# Designing a minibinder for a Sel1 repeat protein

The target is a Sel1 repeat family protein from Frankia canadensis.

Target sequence: MGDTDAMANLGLLLSTQWDPPDLAGARHWYERAADDGGHTGAMTNLGNLLADRWDPPDLPGARHWYERAAAVGDTDAMANLGLLLSTQWDPPDLAGARHWYERAAAVGDTDATANLGDRPRTT

Starting binder sequence: NNLSSEEKRRAKIRALIKQIFSSGKALEQILESQIEKAEGEDREELEEMKESLEEIFERFSEAEDEEDLEELKEIHEDLKELIEKLADFMDAV

The predicted pose of the binder on its target:
Amino acid sequence: MGDTDAMANLGLLLSTQWDPPDLAGARHWYERAADDGGHTGAMTNLGNLLADRWDPPDLPGARHWYERAAAVGDTDAMANLGLLLSTQWDPPDLAGARHWYERAAAVGDTDATANLGDRPRTT
Amino acid sequence: NNLSSEEKRRAKIRALIKQIFSSGKALEQILESQIEKAEGEDREELEEMKESLEEIFERFSEAEDEEDLEELKEIHEDLKELIEKLADFMDAV
Repeated sequence: MGDTDAMANLGLLLSTQWDPPDLAGARHWYERAADDGGHTGAMTNLGNLLADRWDPPDLPGARHWYERAAAVGDTDAMANLGLLLSTQWDPPDLAGARHWYERAAAVGDTDATANLGDRPRTT
Repeated sequence: NNLSSEEKRRAKIRALIKQIFSSGKALEQILESQIEKAEGEDREELEEMKESLEEIFERFSEAEDEEDLEELKEIHEDLKELIEKLADFMDAV
């Protein structure tokens, strides 16, 4: 694999360490890191960029990238996907959100359980 | 609640200092990682970029001490150009 960590770090530099940020450039480098090397952190960051910083937001794109990161076990992406489906999706997909929060809890058992709001569980 | 012109100037200086330092350190880490993996002409080109960054840091230290807003703006633009040069290099590879 190429230096996908460098690509992801360049994306992060462009999106968070410039004023004004270069969001188009950040997207390019995150996509390179994700596509060229399966860089999971870049996928999650790309989801965040498309959902929360892109104008207009690209919620289907954000969902796509979160799903790819979640498929390889990224619990931040699982949690962010749950948040996207419950708070940004129209209409909200609360069952889908609960599914992803429960998946995050099953993988990383301390932080994700705080996000299971309306479903009683015993463990 | 409204800042004076001098307070706005000082705020701009502090923001530029923080931005140049953080983006410069991030660029340095990326360059060091790339140099470690590179050979031949690619490595030489990356080493030249690192030398340019070191010169930017020297100018930055002096501009910071003197609170020279115009030089800080020029340093920031030169840093942007160096980041773009690295991006072009990485796209070609």

All structures and binding outcomes here are computed predictions, and none has been checked by experiment.

## Helix 1 and the target's N-terminal helix

In the binder's helix 1, L27 grazes target L13, while I30 rests against target N9 and L10. Is pairing L27R with I30A likely to harm binding?

Yes, the predicted harm is large, and the design has no reliable bound pose. Alanine may leave a gap and arginine may bring charge too near a leucine, but their effects cannot be separated. The starting sequence remains the incumbent, the best design so far.

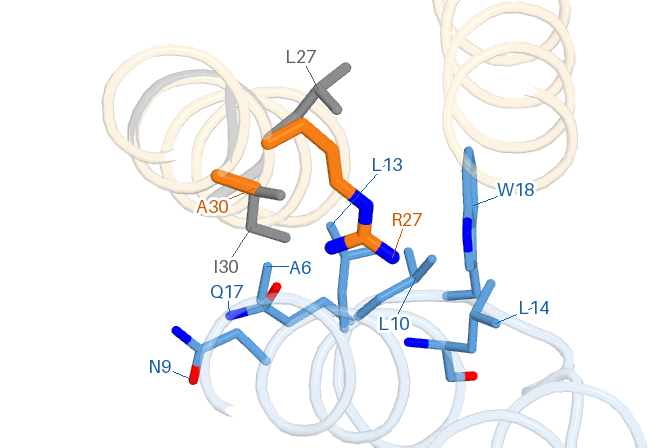
I30A and L27R are overlaid on the earlier pose near target N9, L10 and L13, with old side chains gray, new ones orange and target residues blue. Only one of the repeated predictions is pictured each time, with dashes for its possible hydrogen bonds; the text goes by what most predictions agree on, which may be fewer bonds.

The next design combines I30F, at that same contact with target N9 and L10, with D91Q in helix 3. Binder D91 hydrogen-bonds to target H28, lies against W29 and forms a salt bridge with R32. Which bin fits: stronger binder, weaker binder or no change?

A much weaker binder is predicted, with no dependable placement on the target. The phenyl ring may be too bulky, and glutamine lacks the charge for a salt bridge; either could be responsible. Both swaps are dropped.

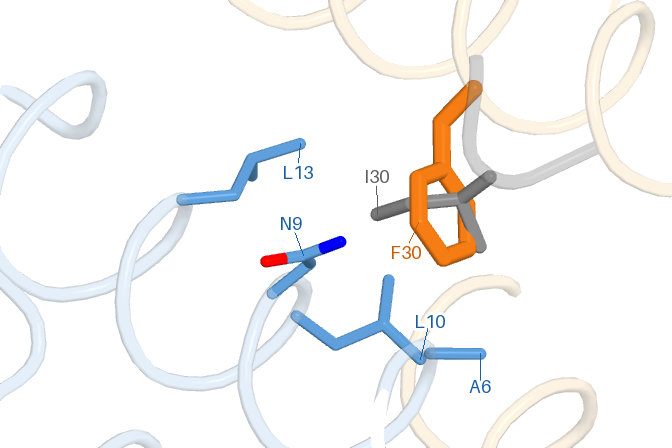
I30F is shown with target A6, N9, L10 and L13.

Along helix 1, S22 brushes target Q17, and Q34 sits against target D3 and A6. What is the expected binding outcome of S22T with Q34L?

Binding probably improves, and this design becomes the incumbent. T22 still only brushes target Q17, L34 keeps both of glutamine's partners, and binder K37 no longer packs against target D3. Leucine may suit the methyl group of target A6 better than a polar amide does, though neither swap is tested alone.

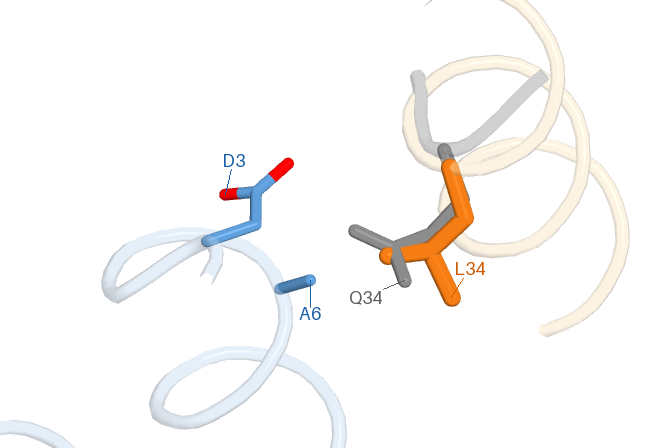
Q34L is shown beside target D3 and A6.

## The target's W18 loop and binder helix 2

Binder Q19 now lies against target W18 and D19 and hydrogen-bonds to the latter's backbone. Binder L27 skims target L13, and H76 in helix 3 leans on target W18. Do Q19I, L27W and H76F together weaken or strengthen binding?

They weaken it sharply in the prediction, and none is kept. With no trustworthy pose, there are no contacts to explain why. Lost polar groups and the bulk of tryptophan are both plausible causes.

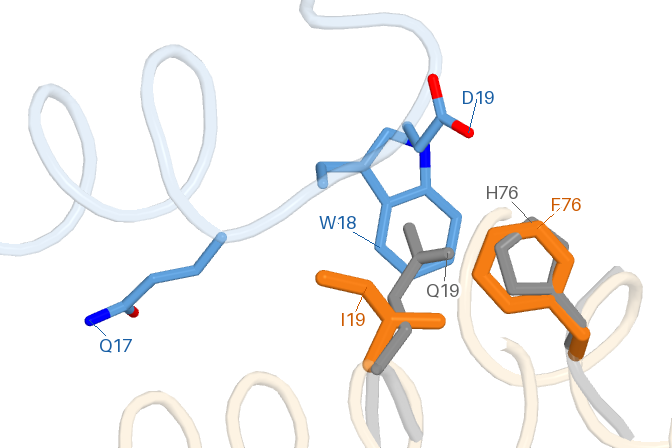
Q19I and H76F are overlaid on the earlier pose beside target Q17, W18 and D19.

H76K alone replaces the binder histidine that leans on target W18. Is it likely to be harmful to binding?

No, it is predicted to help, and it joins the incumbent. K76 keeps the contact with target W18 and adds a hydrogen bond to the backbone of target D19. Lysine probably fits because its methylene chain can lie along the indole ring while its amino group reaches the loop backbone.

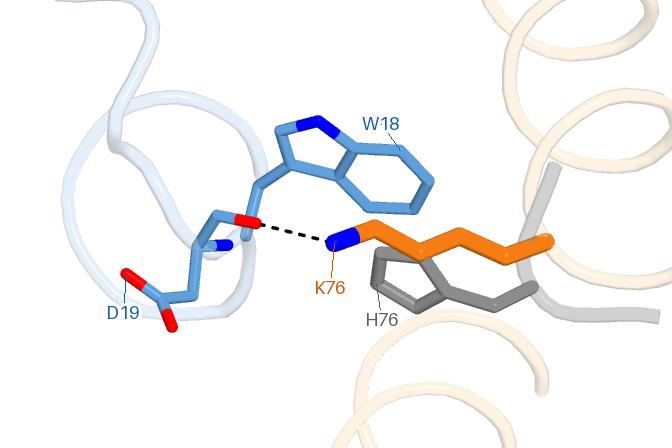
H76K is shown with target W18 and D19.

Binder E66, in helix 2, makes no lasting contact with the target. Does E66A belong under stronger binder, weaker binder or no change?

Essentially no change is predicted. A66 has no steady partner either, so the position probably lies too far from the interface to matter. The incumbent keeps E66.

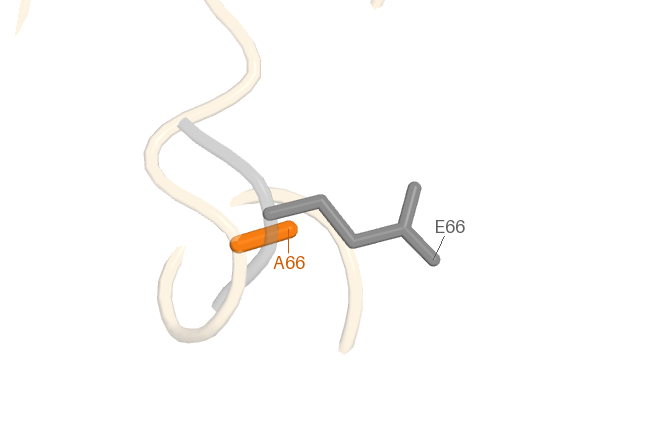
E66A is shown with no target residue near enough to draw.

## Helices 1 and 3 around target Q17 and W29

Binder Q19 meets target W18 and D19, bonding to the D19 backbone. Late in helix 3, M90 nestles among target A6, M7, L10 and W29, and D91 engages target H28, W29 and R32. What outcome is expected from Q19N, M90L and D91E together?

Binding is expected to improve, and all three are carried forward. N19 keeps the loop contacts and adds a hydrogen bond to the backbone of target Q17. L90 holds target A6, M7 and W29 but gives up L10, while E91 preserves aspartate's hydrogen bond, packing and salt bridge. Elsewhere, binder S23 settles against target L13, and binder V93 meets target D3 and bonds through its own backbone to target R32. These conservative swaps may seat the binder more snugly, but no single one can take the credit.

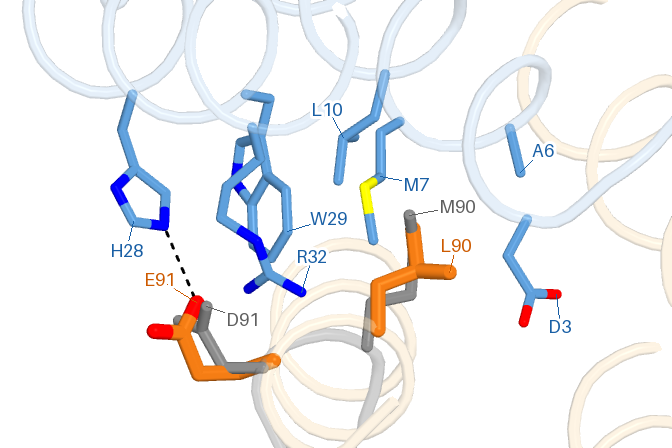
M90L and D91E are shown among target A6, M7, L10, H28, W29 and R32.

Binder A26 touches target L13, binder I83 spans target L13 and W18, and binder A87 rests on target W29. Does the combination of A26S, I83Y and A87V weaken or strengthen binding?

It weakens predicted binding greatly and is discarded. S26 hydrogen-bonds to target Q17, Y83 lies against target L10, L14 and W18 and bonds to W29, and V87 stays on target W29. Binder L27 gains target L13 as binder S23 loses it, and binder N19 loses both target W18 and its bond to the D19 backbone. Larger side chains on helix 3 may shift the binder, so that new hydrogen bonds come at the cost of overall fit.

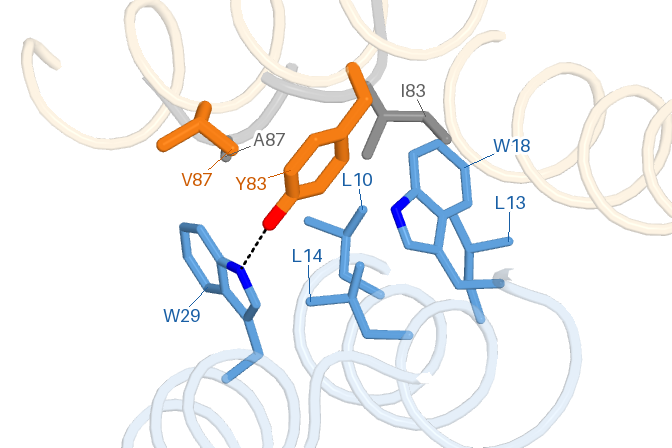
I83Y and A87V are shown with target L10, L13, L14, W18 and W29.

## Near target D3 and the binder's C terminus

Binder L34 sits against target A6 in the incumbent. Is L34I likely to harm binding?

No, it is predicted to be neutral, and L34 stays. I34 only skims target D3 and A6, and binder S23 slips off target L13. Close packing at these spots seems dispensable.

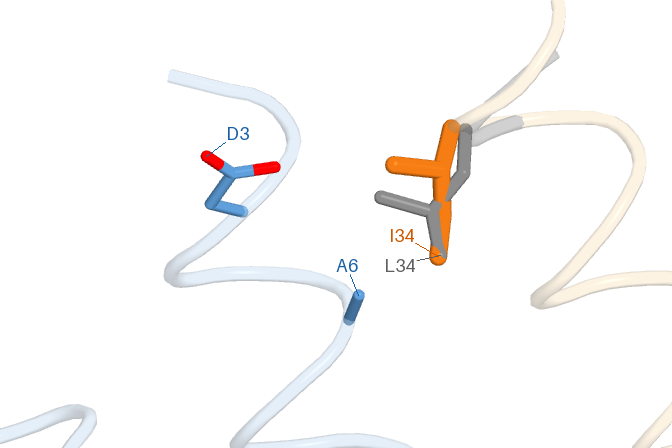
L34I is shown next to target D3 and A6.

Binder L27 grazes target L13, and L90 contacts target A6, M7 and W29. The binder's last residue, V93, touches target D3 and makes a backbone hydrogen bond to target R32. Where do L27M, L90F and V93I together fall: stronger binder, weaker binder or no change?

The design is modelled as a weaker binder and set aside. M27 still just grazes target L13, F90 adds target L10, and binder L34 regains target D3. I93, however, has little contact with target D3 and lacks the bond to R32. The rigid ring or the larger terminal residue may displace the binder's tail.

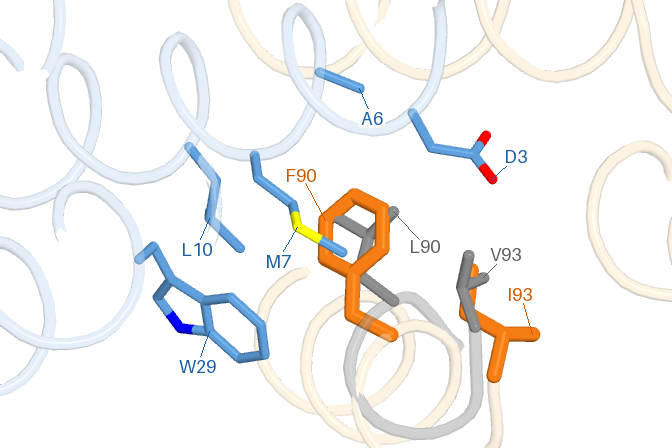
L90F and V93I are shown with target D3, A6, M7, L10 and W29.

Binder K37 in helix 1 now has no steady partner, while V93 reaches target D3 and R32. What is the expected outcome of K37Y with V93S?

Binding is probably unchanged, so the incumbent stands. Y37 finds no partner either, S93 trades valine's contacts for a hydrogen bond to target D3, and binder L34 also picks up D3. Either the new contacts compensate or the tail contributes little.

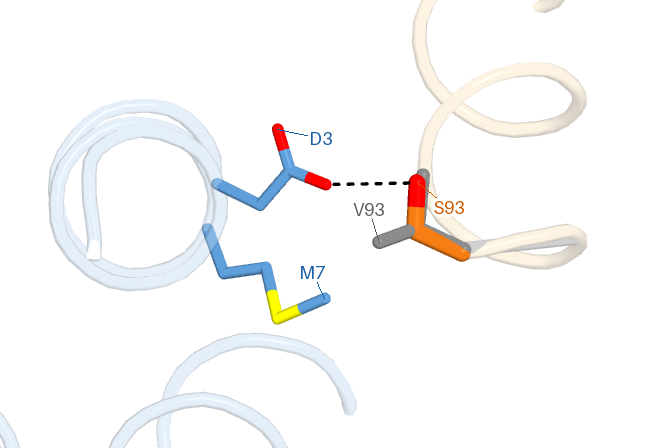
V93S is shown near target D3 and M7.

Binder A26 faces target L13, L90 fills the space by target A6, M7 and W29, and E91 engages target H28, W29 and R32. Do A26R, L90A and E91P weaken or strengthen binding?

They weaken computed binding severely, leave no credible pose and are rejected. Each is a suspect: arginine may crowd a close approach, alanine removes most of a hydrophobic side chain, and proline removes the charge while tending to disrupt a helix.

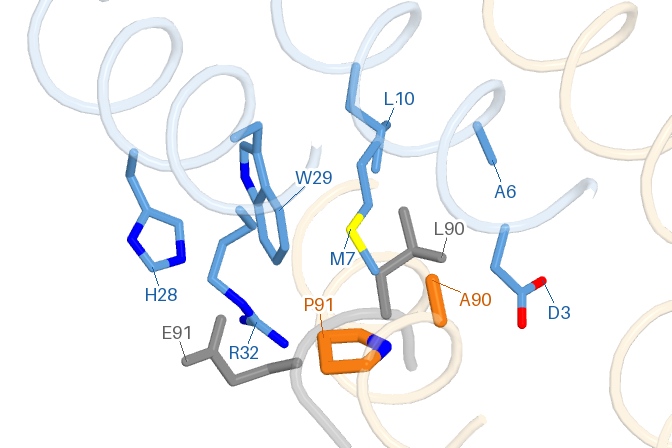
L90A and E91P are shown among target A6, M7, H28, W29 and R32.

## Along the target from D19 back to A6

Binder N19 lies against target W18 and D19 and hydrogen-bonds to the backbone of target Q17 and D19. Is N19Y likely to be harmful?

Yes, predicted binding falls a long way, and N19 is retained. Y19 still touches target W18 and D19 but makes neither hydrogen bond. Binder S23 loses target L13 and W18, and binder K76 also comes off W18. These wider losses suggest that the large ring pushes its neighbors away from the loop.

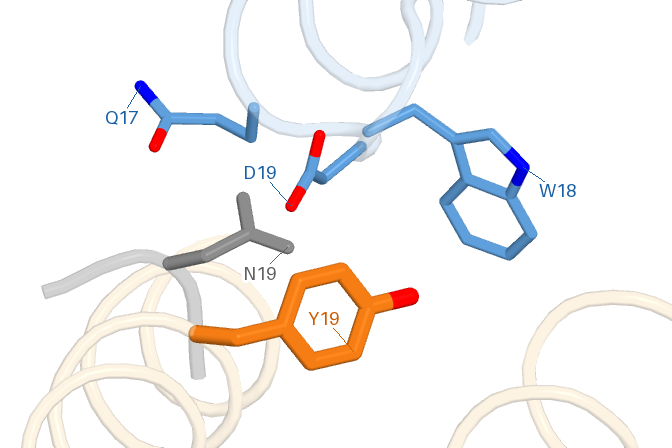
N19Y is shown with target Q17, W18 and D19.

Binder K80, one helical turn beyond K76, also rests on target W18. Does K80S make a stronger binder, a weaker binder or no change?

The prediction is no real change, and K80 stays. S80 still touches target W18, although binder S23 loses target L13. Lysine's length and charge appear unnecessary here.

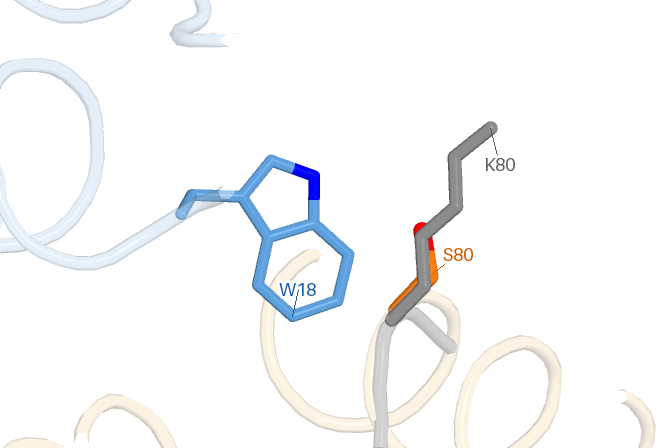
K80S is shown beside target W18.

In binder helix 1, T22 lightly touches target Q17, and Q29 has no lasting target contact. What binding outcome is expected from T22A with Q29N?

Binding is expected to stay about the same, and neither swap is adopted. A22 and N29 remain as peripheral as their predecessors, while binder S23 gains contact with target Q17. This hints that threonine was not the main source of the earlier gain from S22T with Q34L.

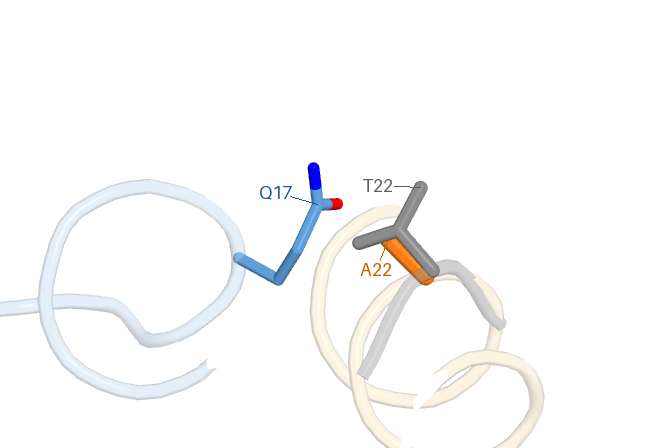
T22A is shown next to target Q17.

Binder K37 has no steady contact, I83 lies across target L13 and W18, and E91 meets target H28, W29 and R32. Do K37E, I83R and E91P weaken or strengthen binding?

They weaken it drastically in the model, which finds no convincing pose, and the incumbent stands. Arginine would put a charge into a hydrophobic contact, and proline would again remove the salt bridge. Both designs containing E91P fare very poorly, but each carries other swaps that could account for that.

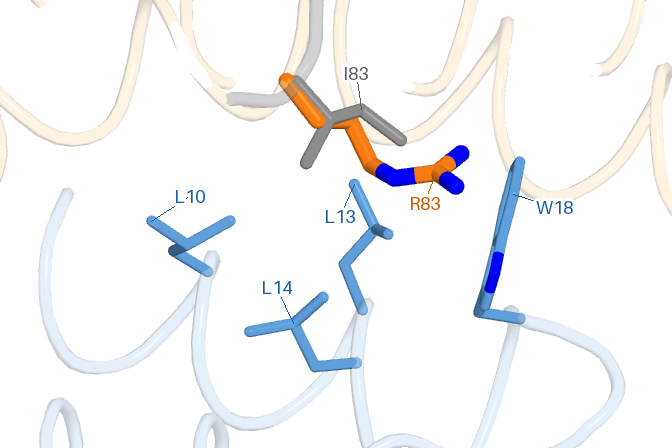
I83R is overlaid on the earlier pose among target L10, L13, L14 and W18.

L34M changes the binder leucine that rests on target A6. Is it likely to hurt binding?

No, its predicted effect is neutral, and L34 is kept. M34 holds the contact with target A6, while binder S23 loses target L13. Since leucine, isoleucine and methionine perform alike, nonpolar character may matter more here than exact shape.

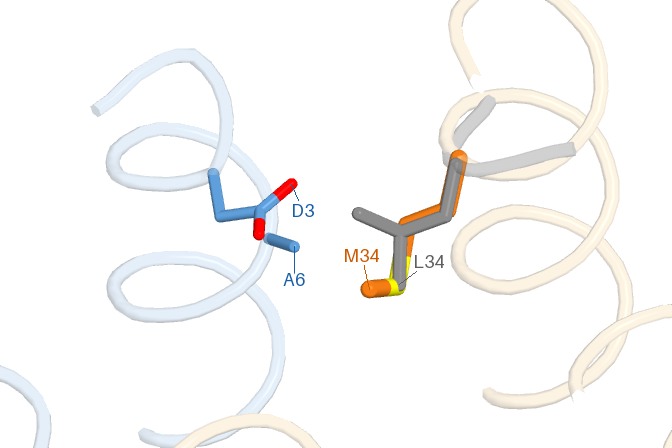
L34M is shown with target D3 and A6.

N19V removes the binder amide that bonds to the backbone of target Q17 and D19 and lies against W18 and D19. Which bin does it go in: stronger binder, weaker binder or no change?

No appreciable change is predicted, so N19 stays. V19 touches target W18 and D19 without the hydrogen bonds, and binder S23 gains target Q17. Those bonds therefore seem replaceable, which points to bulk as the likelier problem with tyrosine.

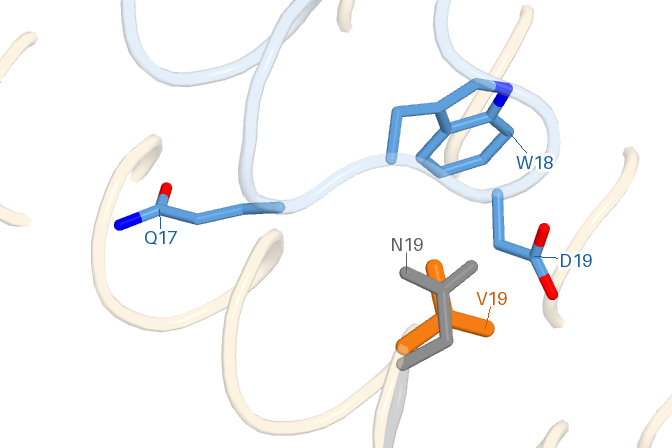
N19V is shown beside target Q17, W18 and D19.

Binder N19 sits along target Q17, W18 and D19, binder K80 touches target W18, and binder A87 faces target W29. What is the expected outcome of N19Y, K80H and A87I together?

Binding is expected to diminish greatly, with no reliable pose, and the swaps are dropped. N19Y causes a large predicted loss alone and may be enough to explain this one. Isoleucine could also crowd target W29, but its effect and that of K80H remain unknown.

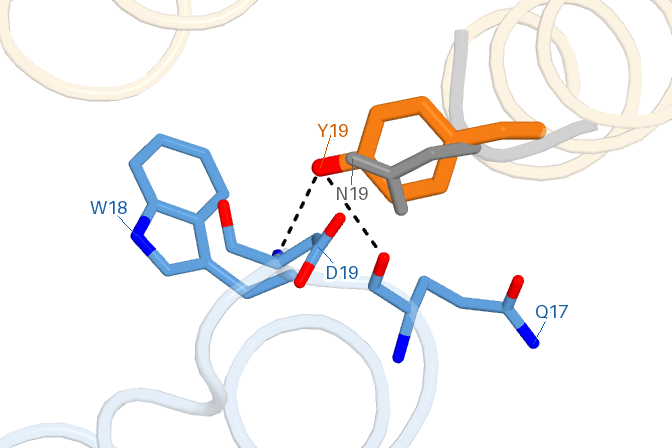
N19Y is shown near target Q17, W18 and D19.

## The whole interface

The best design overall carries Q19N, S22T, Q34L, H76K, M90L and D91E. It is predicted to bind far better than the start, with a confidently modelled interface.

Final binder sequence: NNLSSEEKRRAKIRALIKNIFTSGKALEQILESLIEKAEGEDREELEEMKESLEEIFERFSEAEDEEDLEELKEIKEDLKELIEKLADFLEAV

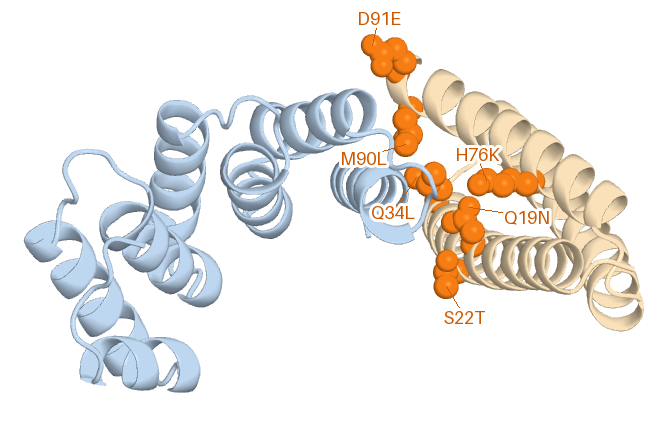
The final complex is shown with the target pale blue, the binder pale orange and the side chains that differ from the start as orange spheres.

The predictions favor a binder whose helices 1 and 3 cover the target's nonpolar surface with small or medium aliphatic side chains. Binder A26 meets target L13, I30 meets target A6, N9 and L10, and L79 and I83 meet target W18. Binder A87 and L90 cover target W29, with L90 also reaching target A6 and M7.

Around this core, they favor lysine at binder position 76, lying on target W18 and bonding to the D19 backbone, and a compact residue such as asparagine or valine at binder position 19. Every incumbent has an acidic residue at 91 facing target H28 and R32. Binder position 34 accepts several nonpolar side chains, and positions 22, 29, 37, 66, 80 and 93 each tolerate some change.

The clearest thing to avoid is a bulky ring such as tyrosine at binder position 19. The predictions also disfavor designs that enlarge 87, markedly resize 30 or 90, put polar or charged groups at 26 or 83, or remove the acid at 91, though these warnings all rest on swaps made in combination.